Client: The target is a YopX protein domain-containing protein from Acidaminococcus, possibly just one domain of it.

Target sequence: MRTIRFRGWSYEKEGWVYGDLKHVGESGTMIVDKSNYRYVVQPQSVGQYTGFTTKTAGDIYEGDILNSDDENLYLVMWDEESGQWCVVAPDDPSIGNALEDEVANAELIVVGTEYEAECLGRAPWKEEEGQQ

Starting binder sequence: DEEEEELFDDLEEAAEFYIAIYKQIKNMLKRIKRKFPDPDSDDEEPKMELRRIANFVIEEFDIVEDLIEDEEEWEKFEELIQ

Structure prediction before any mutation:
């Protein structure tokens, strides 16, 4: 039926880990992978698999930053009002589209994540950007 | 006693979390020693990695400490992580 999967950022792996989400107390967070290995992850990095996978983007997760055909950047987020995954402009979340429509109508590439940009200072799509 | 049993389950969960934290810290330190064997180097990369580990330790062990409120609970917790 619907695939339920999560990811989180692991300092141990210096990267994303995928699996089941487990909470410890109010703020402790782990991802438990298929091998039942428990990764302590940053809670603000946790994102859900959206259920959408494309040839160019692969599996699309909550918090992904996408580049579309028009070279604009879009953030994948859950829209509570409409009850669906959406892509929004990172600087203006009121501007956006349903993720389903964007997947159907554009060629998408995941260029990074909100967590890496906001929390790690890493914007791989703009590695030469730091001059301004 | 339901409250006491639920508290004991919380301590077991805290111990599981502590063990996961400990394993990950150990693995991160081993990686740094392997990649940057010269402790007197001026390289910024190992300093940034050590700072990241220090922040991880502080943040995650604060969570463990918040789950364990007094010395009696600490004593029980210490037994669970042995």
């Amino acid at each position: 039926m619907r695939t339920i999967r999560f990811r989180g950022w692991s300092y141990e792996k210096e990267g994303w880990v995928y699996g089941d989400l487990k909470h410890v107390g109010e703020s402790g967070t782990m991802i438990v992978d298929k091998s039942n290995y428990r990764y302590v992850v940053q809670p603000q990095s946790v994102g859900q698999y959206t259920g959408f996978t494309t040839k160019t983007a692969g599996d699309i997760y909550e918090g992904d930053i996408l580049n579309s055909d028009d070279e604009n950047l879009y953030l994948v987020m859950w829209d509570e009002e409409s009850g669906q995954w959406c892509v929004v402009a990172p600087d203006d979340p009121s501007i956006g589209n349903a993720l389903e429509d964007e997947v159907a109508n554009a060629e998408l590439i995941v260029v990074g994540t909100e967590y890496e940009a906001e929390c790690l200072g890493r914007a791989p799509w703009k590695e030469e950007e730091g001059q301004q | 006693d339901e409250e006491e049993e639920e508290l004991f389950d919380d301590l077991e969960e805290a111990a599981e979390f502590y063990i996961a934290i400990y394993k990950q810290i150990k693995n991160m330190l081993k990686r740094i020693k392997r990649k940057f064997p010269d402790p007197d180097s001026d390289d910024e990369e190992p300093k940034m990695e050590l700072r990241r580990i220090a922040n991880f330790v502080i943040e995650e062990f604060d969570i463990v400490e918040d789950l364990i409120e007094d010395e009696e609970e600490w004593e029980k917790f210490e037994e669970l992580i042995q």

How does this 82-residue minibinder sit?

Consultant: All structures and binding changes here are computational predictions, not observations. The binder lays two helices against the target's strands and loops. On helix 1, F17 covers a largely nonpolar patch made of target V24, G28, M30 and V40, while E16 forms salt bridges with target K22 and R38. Farther along, binder Q24, N27, M28 and R31 meet the region around target Y11, E12 and E14. Helix 2 adds F56, against target Y11 and V40.

Client: The first candidate has F to L at position 17 and R to H at position 31. What happens?

Consultant: Predicted affinity falls sharply. The variant has no reliable placement on the target, so its contacts are unknown. It gives up the ring on the nonpolar patch and the arginine that bonds to target E14 and the Y11 and E12 backbone. Either loss could matter.

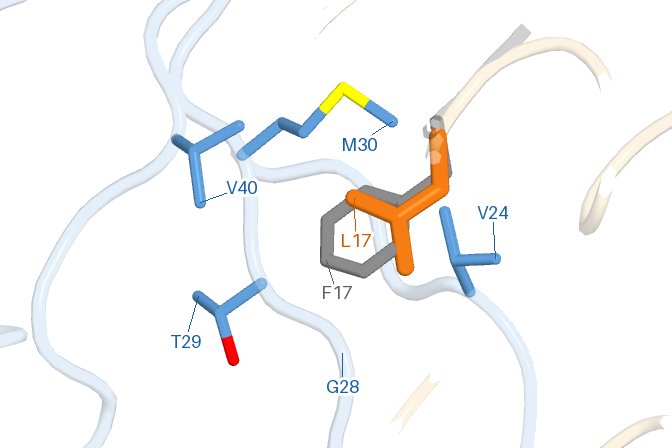
F to L at binder position 17 near target V24, M30 and V40, with the old side chain gray, the new one orange and target residues blue. Throughout, dashed lines are the polar contacts of just the one model drawn; the text follows the consensus of the predictions, so the two can differ.

Client: What about E to L at position 13 with E to N at position 60?

Consultant: The pair is predicted to boost binding, and becomes the working design. On helix 1, L13 keeps the contact with target V24 and also reaches K22. On helix 2, N60 only grazes target V40, where glutamate rested. Removing charges beside valines may help, though the mutations' shares cannot be separated.

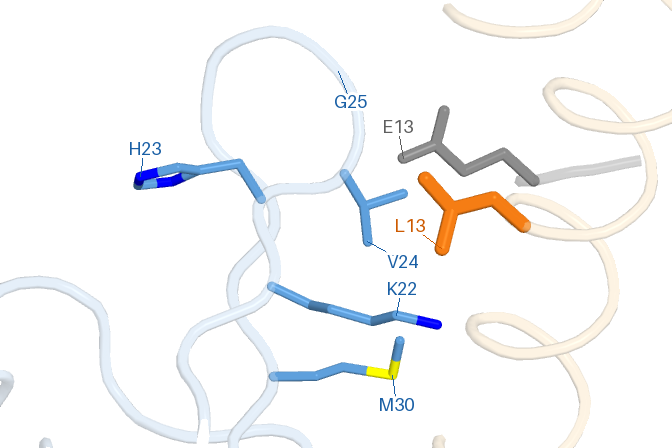
E to L at binder position 13, with target K22 and V24.

Client: And F to L at position 17 with R to Y at position 31?

Consultant: Predicted affinity is far lower, again without a dependable binding arrangement. Tyrosine cannot supply arginine's positive charge to target E14, and leucine offers the patch less surface than phenylalanine. Both are plausible causes.

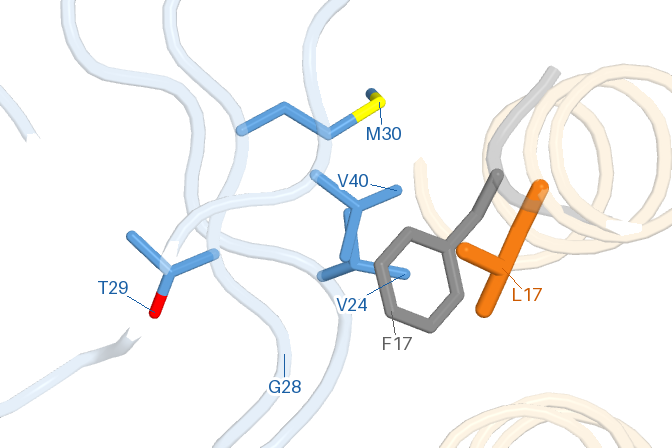
F to L at binder position 17, overlaid on the earlier design's pose, near target V24, M30 and V40.

Client: Suppose we take N to Q at position 60 and L to M at position 67.

Consultant: Predicted affinity rises, and both mutations enter the working design. Q60 settles against target V40, and M67 against target V24 and G25, where their predecessors hardly reached. Longer, flexible side chains seem to close gaps along helix 2. Binder I21 also picks up target V40.

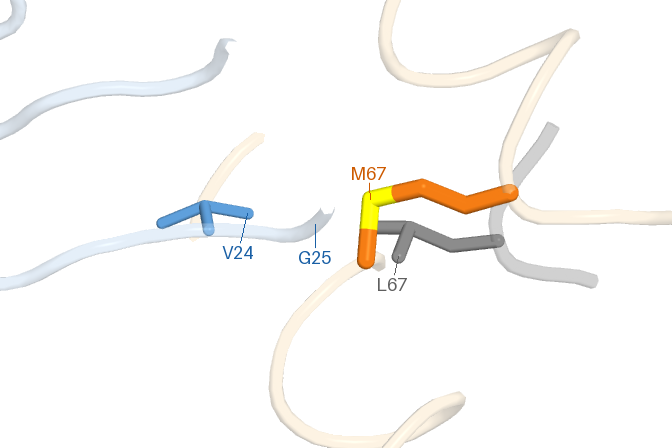
L to M at binder position 67, with target V24 and G25.

Client: How do K to D at position 23 and Q to N at position 24 fare?

Consultant: Predicted affinity is higher, so the working design takes both. K23 only brushed target Y37, whereas D23 lies against it and makes a hydrogen bond involving backbone. The shorter N24 gives up packing on target Y39 and V40, but keeps its bonds to the R38 and V40 backbone and adds hydrogen bonds to E12 and Y37. Binder N27 now bonds to Y37 too. This polar network probably outweighs the lost contacts, including that of binder I21.

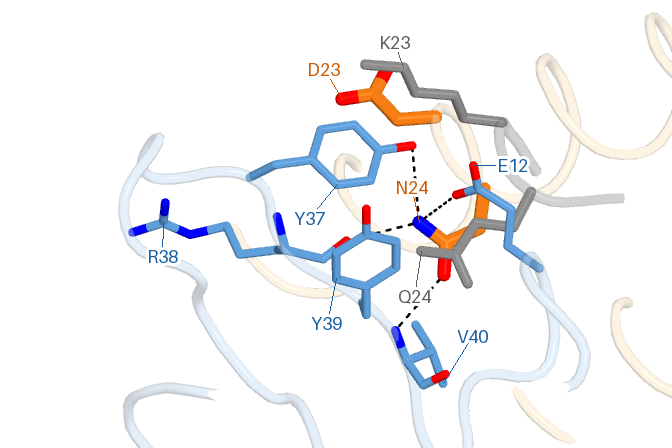
K to D at binder position 23 and Q to N at position 24, with target E12, Y37, R38 and V40.

Client: What follows from N to Q at position 24 plus I to L at position 63?

Consultant: They are predicted to diminish binding. Q24 packs more broadly but loses the hydrogen bonds to target E12 and Y37, and binder N27 loses its Y37 bond. L63 merely skims target S27 and G28, where isoleucine sat against G28. This suggests that amide placement matters more than bulk at 24, although 63 may contribute.

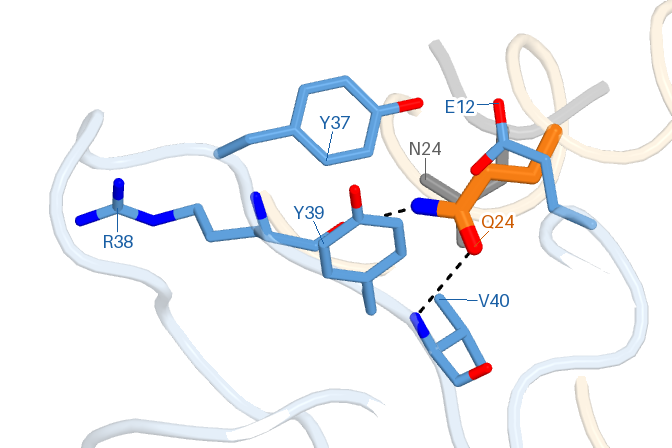
N to Q at binder position 24, with target E12, Y37, Y39 and V40.

Client: Consider L to D at position 13 and E to Q at position 75.

Consultant: Predicted affinity is about the same, and the working design stays. D13 trades packing on target V24 for a salt bridge with K22, perhaps an even exchange. Position 75, on helix 3, has no lasting target contact with either residue.

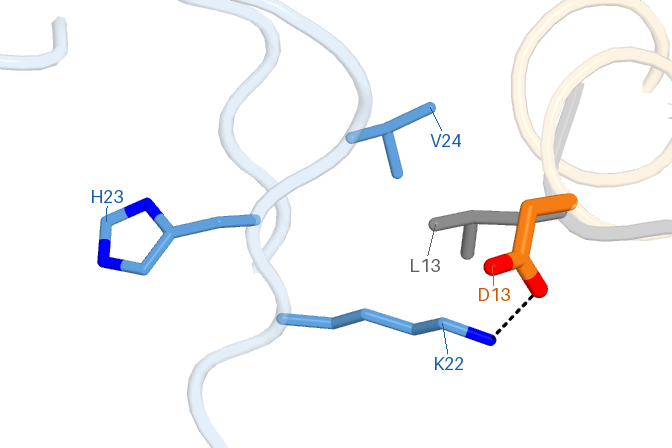
L to D at binder position 13, with target K22 and V24.

Client: What do F to A at position 17 and E to L at position 59 do?

Consultant: Predicted affinity falls. Alanine keeps only target V24, leaving G28, M30 and V40, and binder N24 loses its bond to target E12. Position 59, on helix 2, hardly meets target Y11 either way, so the missing ring is the likelier cause.

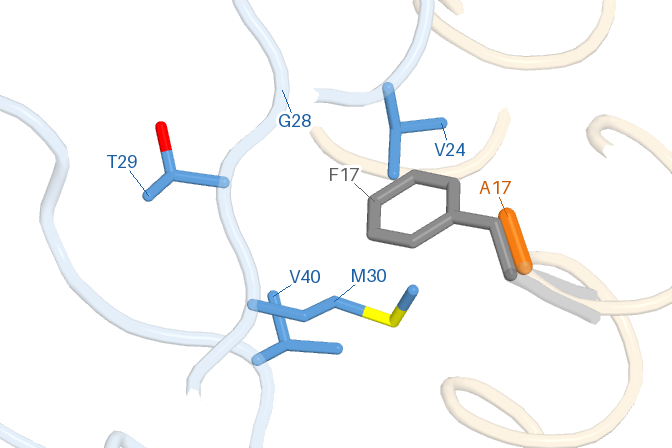
F to A at binder position 17, with target V24, G28, M30 and V40.

Client: And R to Y at position 31 with I to E at position 63?

Consultant: Predicted affinity is lower. Y31 hydrogen-bonds to target E14, but the salt bridge and the bond to the E12 backbone are gone. E63 leaves target G28 and forms hydrogen bonds with the loop at E26 and S27. Those gains may not repay the lost charge pairing, or the cost of taking glutamate out of water.

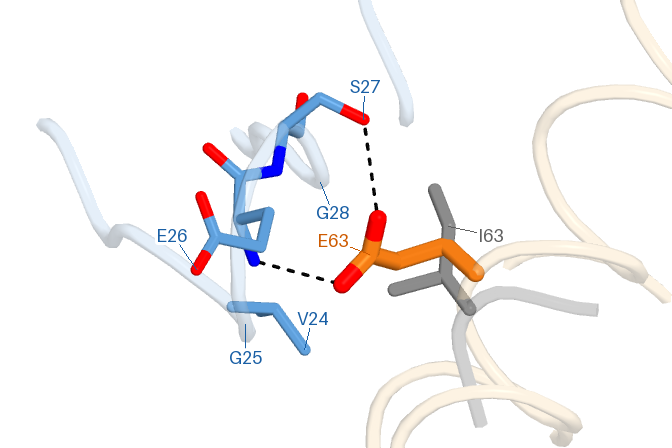
I to E at binder position 63, with target G25, E26, S27 and G28.

Client: Next is F to L at position 17 with N to S at position 27.

Consultant: This candidate is predicted to diminish binding. L17 retains target V24, M30 and V40 but misses G28. S27 still bonds to target E12 but no longer to Y37, presumably because its small hydroxyl cannot bridge them as the amide does. Either could explain the decline.

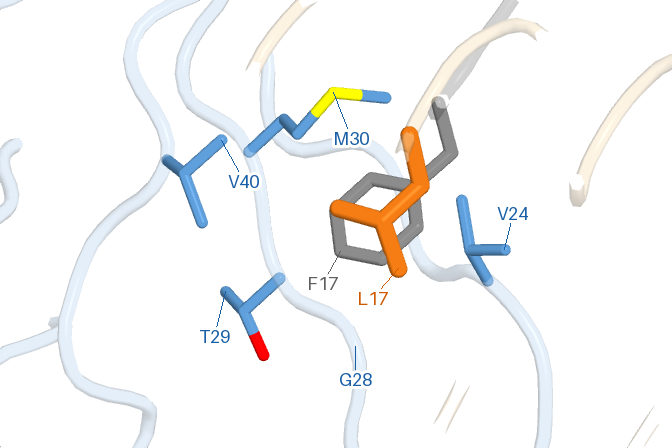
F to L at binder position 17, with target V24, G28, M30 and V40.

Client: What about F to N at position 17 and N to W at position 27?

Consultant: Predicted affinity falls steeply. No trustworthy complex emerges, so I can only reason from chemistry. Asparagine is small and polar for the nonpolar patch, and tryptophan could crowd the network around target E12 and Y37.

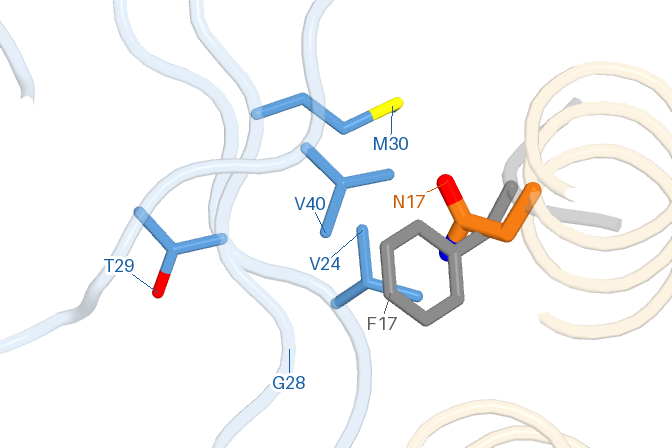
F to N at binder position 17, superimposed on the earlier design's pose, near target V24, M30 and V40.

Client: How about E to P at position 16 with M to Q at position 28?

Consultant: Predicted affinity is much lower. P16 still touches target R38, but loses M30 and the salt bridges to K22 and R38. Proline also lacks the backbone NH that a helix relies on. Q28 preserves methionine's packing on target Y11 and E12 and adds a bond to the Y11 backbone, so I suspect the proline more.

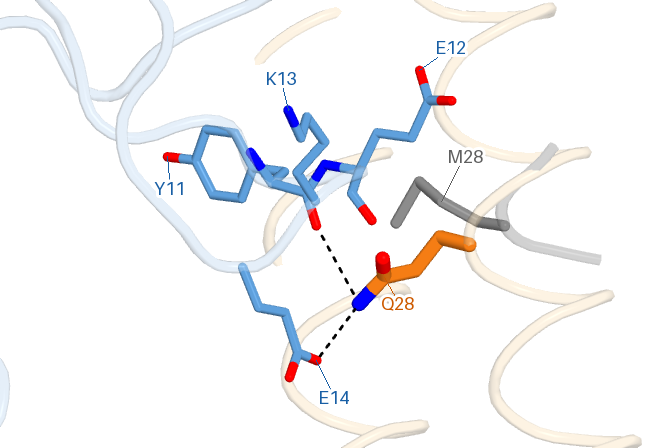
M to Q at binder position 28, with target Y11 and E12.

Client: Take L to F at position 13 and N to D at position 27.

Consultant: Predicted affinity falls. Despite its size, F13 scarcely contacts target V24. D27 puts a negative charge beside target E12 and loses asparagine's hydrogen bonds to E12 and Y37, while binder N24 also lets go of Y37. Repulsion plausibly unsettles the network.

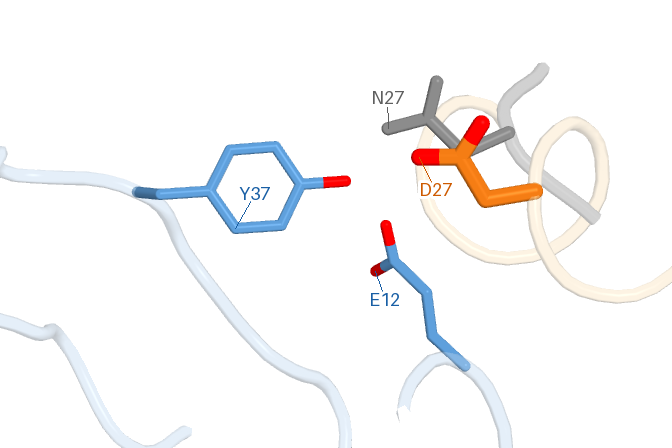
N to D at binder position 27, with target E12 and Y37.

Client: And E to D at position 16 with F to Q at position 17?

Consultant: They are predicted to diminish binding greatly. D16 keeps the salt bridges to target K22 and R38, though not the packing on M30 and R38. Q17 touches only target V24, which binder L13 now leaves. With the charge pairs intact, lost nonpolar coverage is the likely problem.

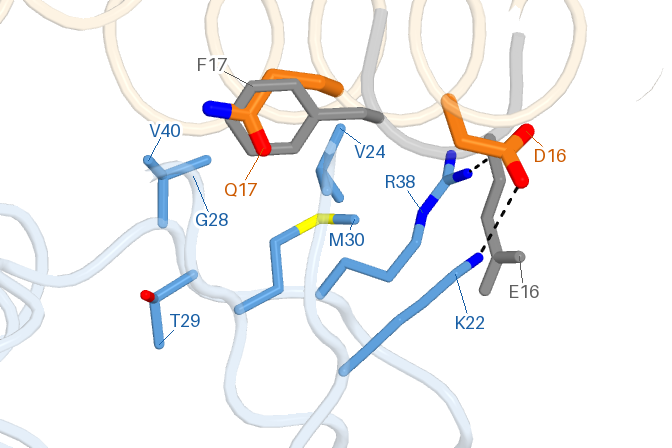
E to D at binder position 16 and F to Q at position 17, with target K22, V24, M30 and R38.

Client: What comes of L to E at position 13 and A to V at position 20?

Consultant: Predicted affinity is lower. E13 still lies on target V24, and V20, on helix 1, presses against target M30, R38 and V40, which alanine only grazed. But binder E16 loses its K22 salt bridge and R38 packing, and binder N24 its Y37 bond. The branched valine may wedge its neighbours out of position.

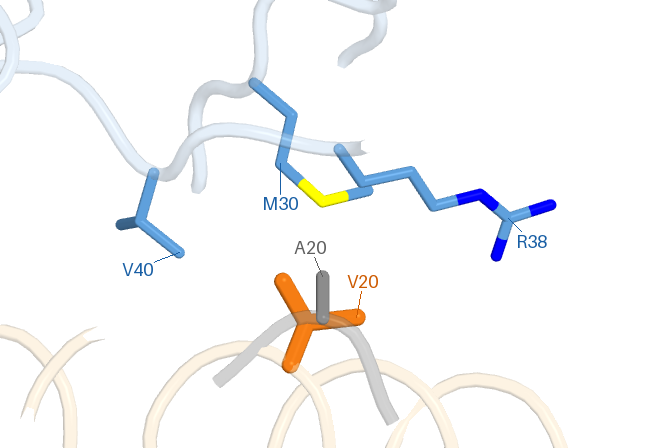
A to V at binder position 20, with target M30, R38 and V40.

Client: What if we have L to M at position 13 and E to D at position 16?

Consultant: Predicted affinity holds roughly steady, and neither is adopted. M13 meets target V24 as leucine does. D16 loses target K22 and M30 but keeps the R38 salt bridge and adds a backbone hydrogen bond there. The shorter acid seems tolerable, which points further toward position 17 in the candidate pairing D16 with Q17.

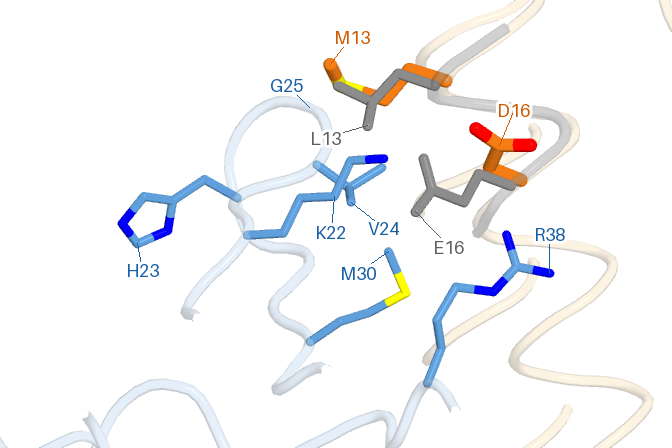
L to M at binder position 13 and E to D at position 16, with target K22, V24 and R38.

Client: Now F to L at position 17 with Q to E at position 60?

Consultant: Predicted affinity is essentially unchanged, so the working design stands. L17 holds target V24 and M30 but not G28 or V40, and E60 rests on V40 as glutamine does. The contacts do not explain why less coverage costs nothing here. Leucine can evidently serve in some settings, so the earlier L17 declines may owe much to the accompanying mutations at 27 and 31.

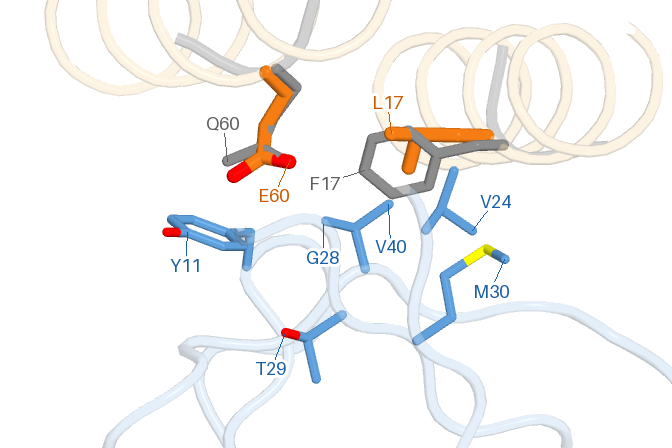
F to L at binder position 17 and Q to E at position 60, with target V24, M30 and V40.

Client: And F to R at position 17 with F to W at position 56?

Consultant: Predicted affinity falls a long way. R17 keeps target G28 and bonds to the T29 backbone, but abandons V24, M30 and V40. Binder I63 and M67 lose target G28 and G25, respectively. W56 retains target Y11 and V40, so a charge at the nonpolar patch is the more probable cause.

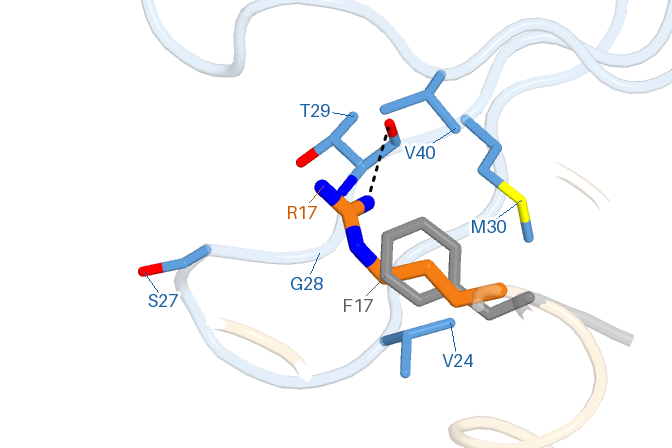
F to R at binder position 17, with target V24, T29, M30 and V40.

Client: What about A to D at position 20 and N to Y at position 24?

Consultant: Predicted affinity is far lower. D20 gains a salt bridge with target R38, but Y24 forfeits all of asparagine's hydrogen bonds and only brushes target Y11 and Q42. Binder N27 loses its bond to target Y37, and binder M28 leaves target E12. The ring probably cannot fit the polar site, and the larger residue at 20 may add strain.

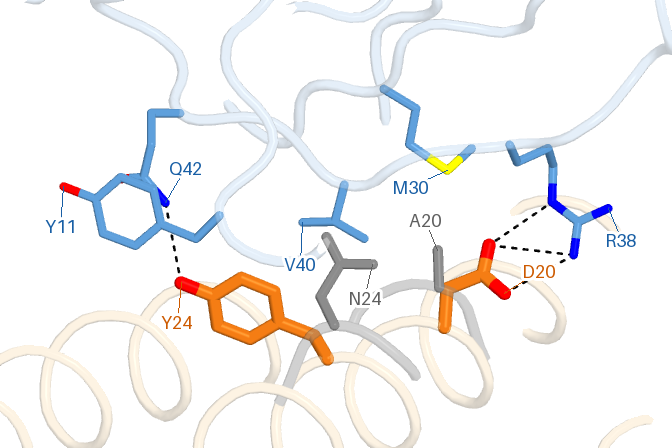
A to D at binder position 20 and N to Y at position 24, with the old binder overlaid on the new pose, near target Y11, R38 and Q42.

Client: Which design comes out best overall?

Consultant: The working design carrying E to L at position 13, K to D at position 23, Q to N at position 24, E to Q at position 60 and L to M at position 67. Its predicted affinity is far higher than the starting design's, and its interface is modelled with confidence.

Final binder sequence: DEEEEELFDDLELAAEFYIAIYDNIKNMLKRIKRKFPDPDSDDEEPKMELRRIANFVIEQFDIVEDMIEDEEEWEKFEELIQ

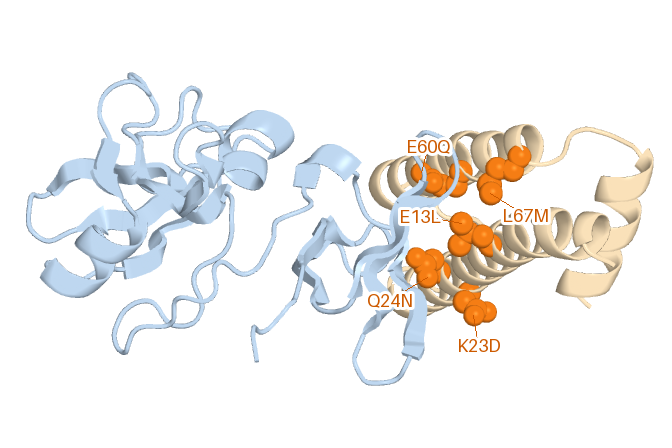
The whole final complex, with the target pale blue, the binder pale orange and side chains that differ from the start as orange spheres.

Client: So what does this target want from a binder?

Consultant: The mutations come in pairs, so individual preferences are inferences. The predictions favor a large nonpolar side chain at binder position 17, over target V24, G28, M30 and V40. Phenylalanine is the most dependable, and leucine sometimes suffices. They also favor a compact polar network, with binder D23 against target Y37 and asparagines at 24 and 27 bonding to target E12 and Y37.

Charges should be complementary: an acid at binder 16 for target R38 and K22, and arginine at 31 for target E14. On helix 2, binder F56, Q60, I63 and M67 supply supporting packing from target Y11 and V40 across to V24 and the adjoining loop. Binder position 13 is more forgiving, accepting leucine, methionine or aspartate.

The predictions argue against tiny, polar or charged residues at binder 17, proline at 16, and enlarging 20 or 24. At 27, avoid a bulky ring, a side chain too short to reach target Y37, or an acid facing target E12.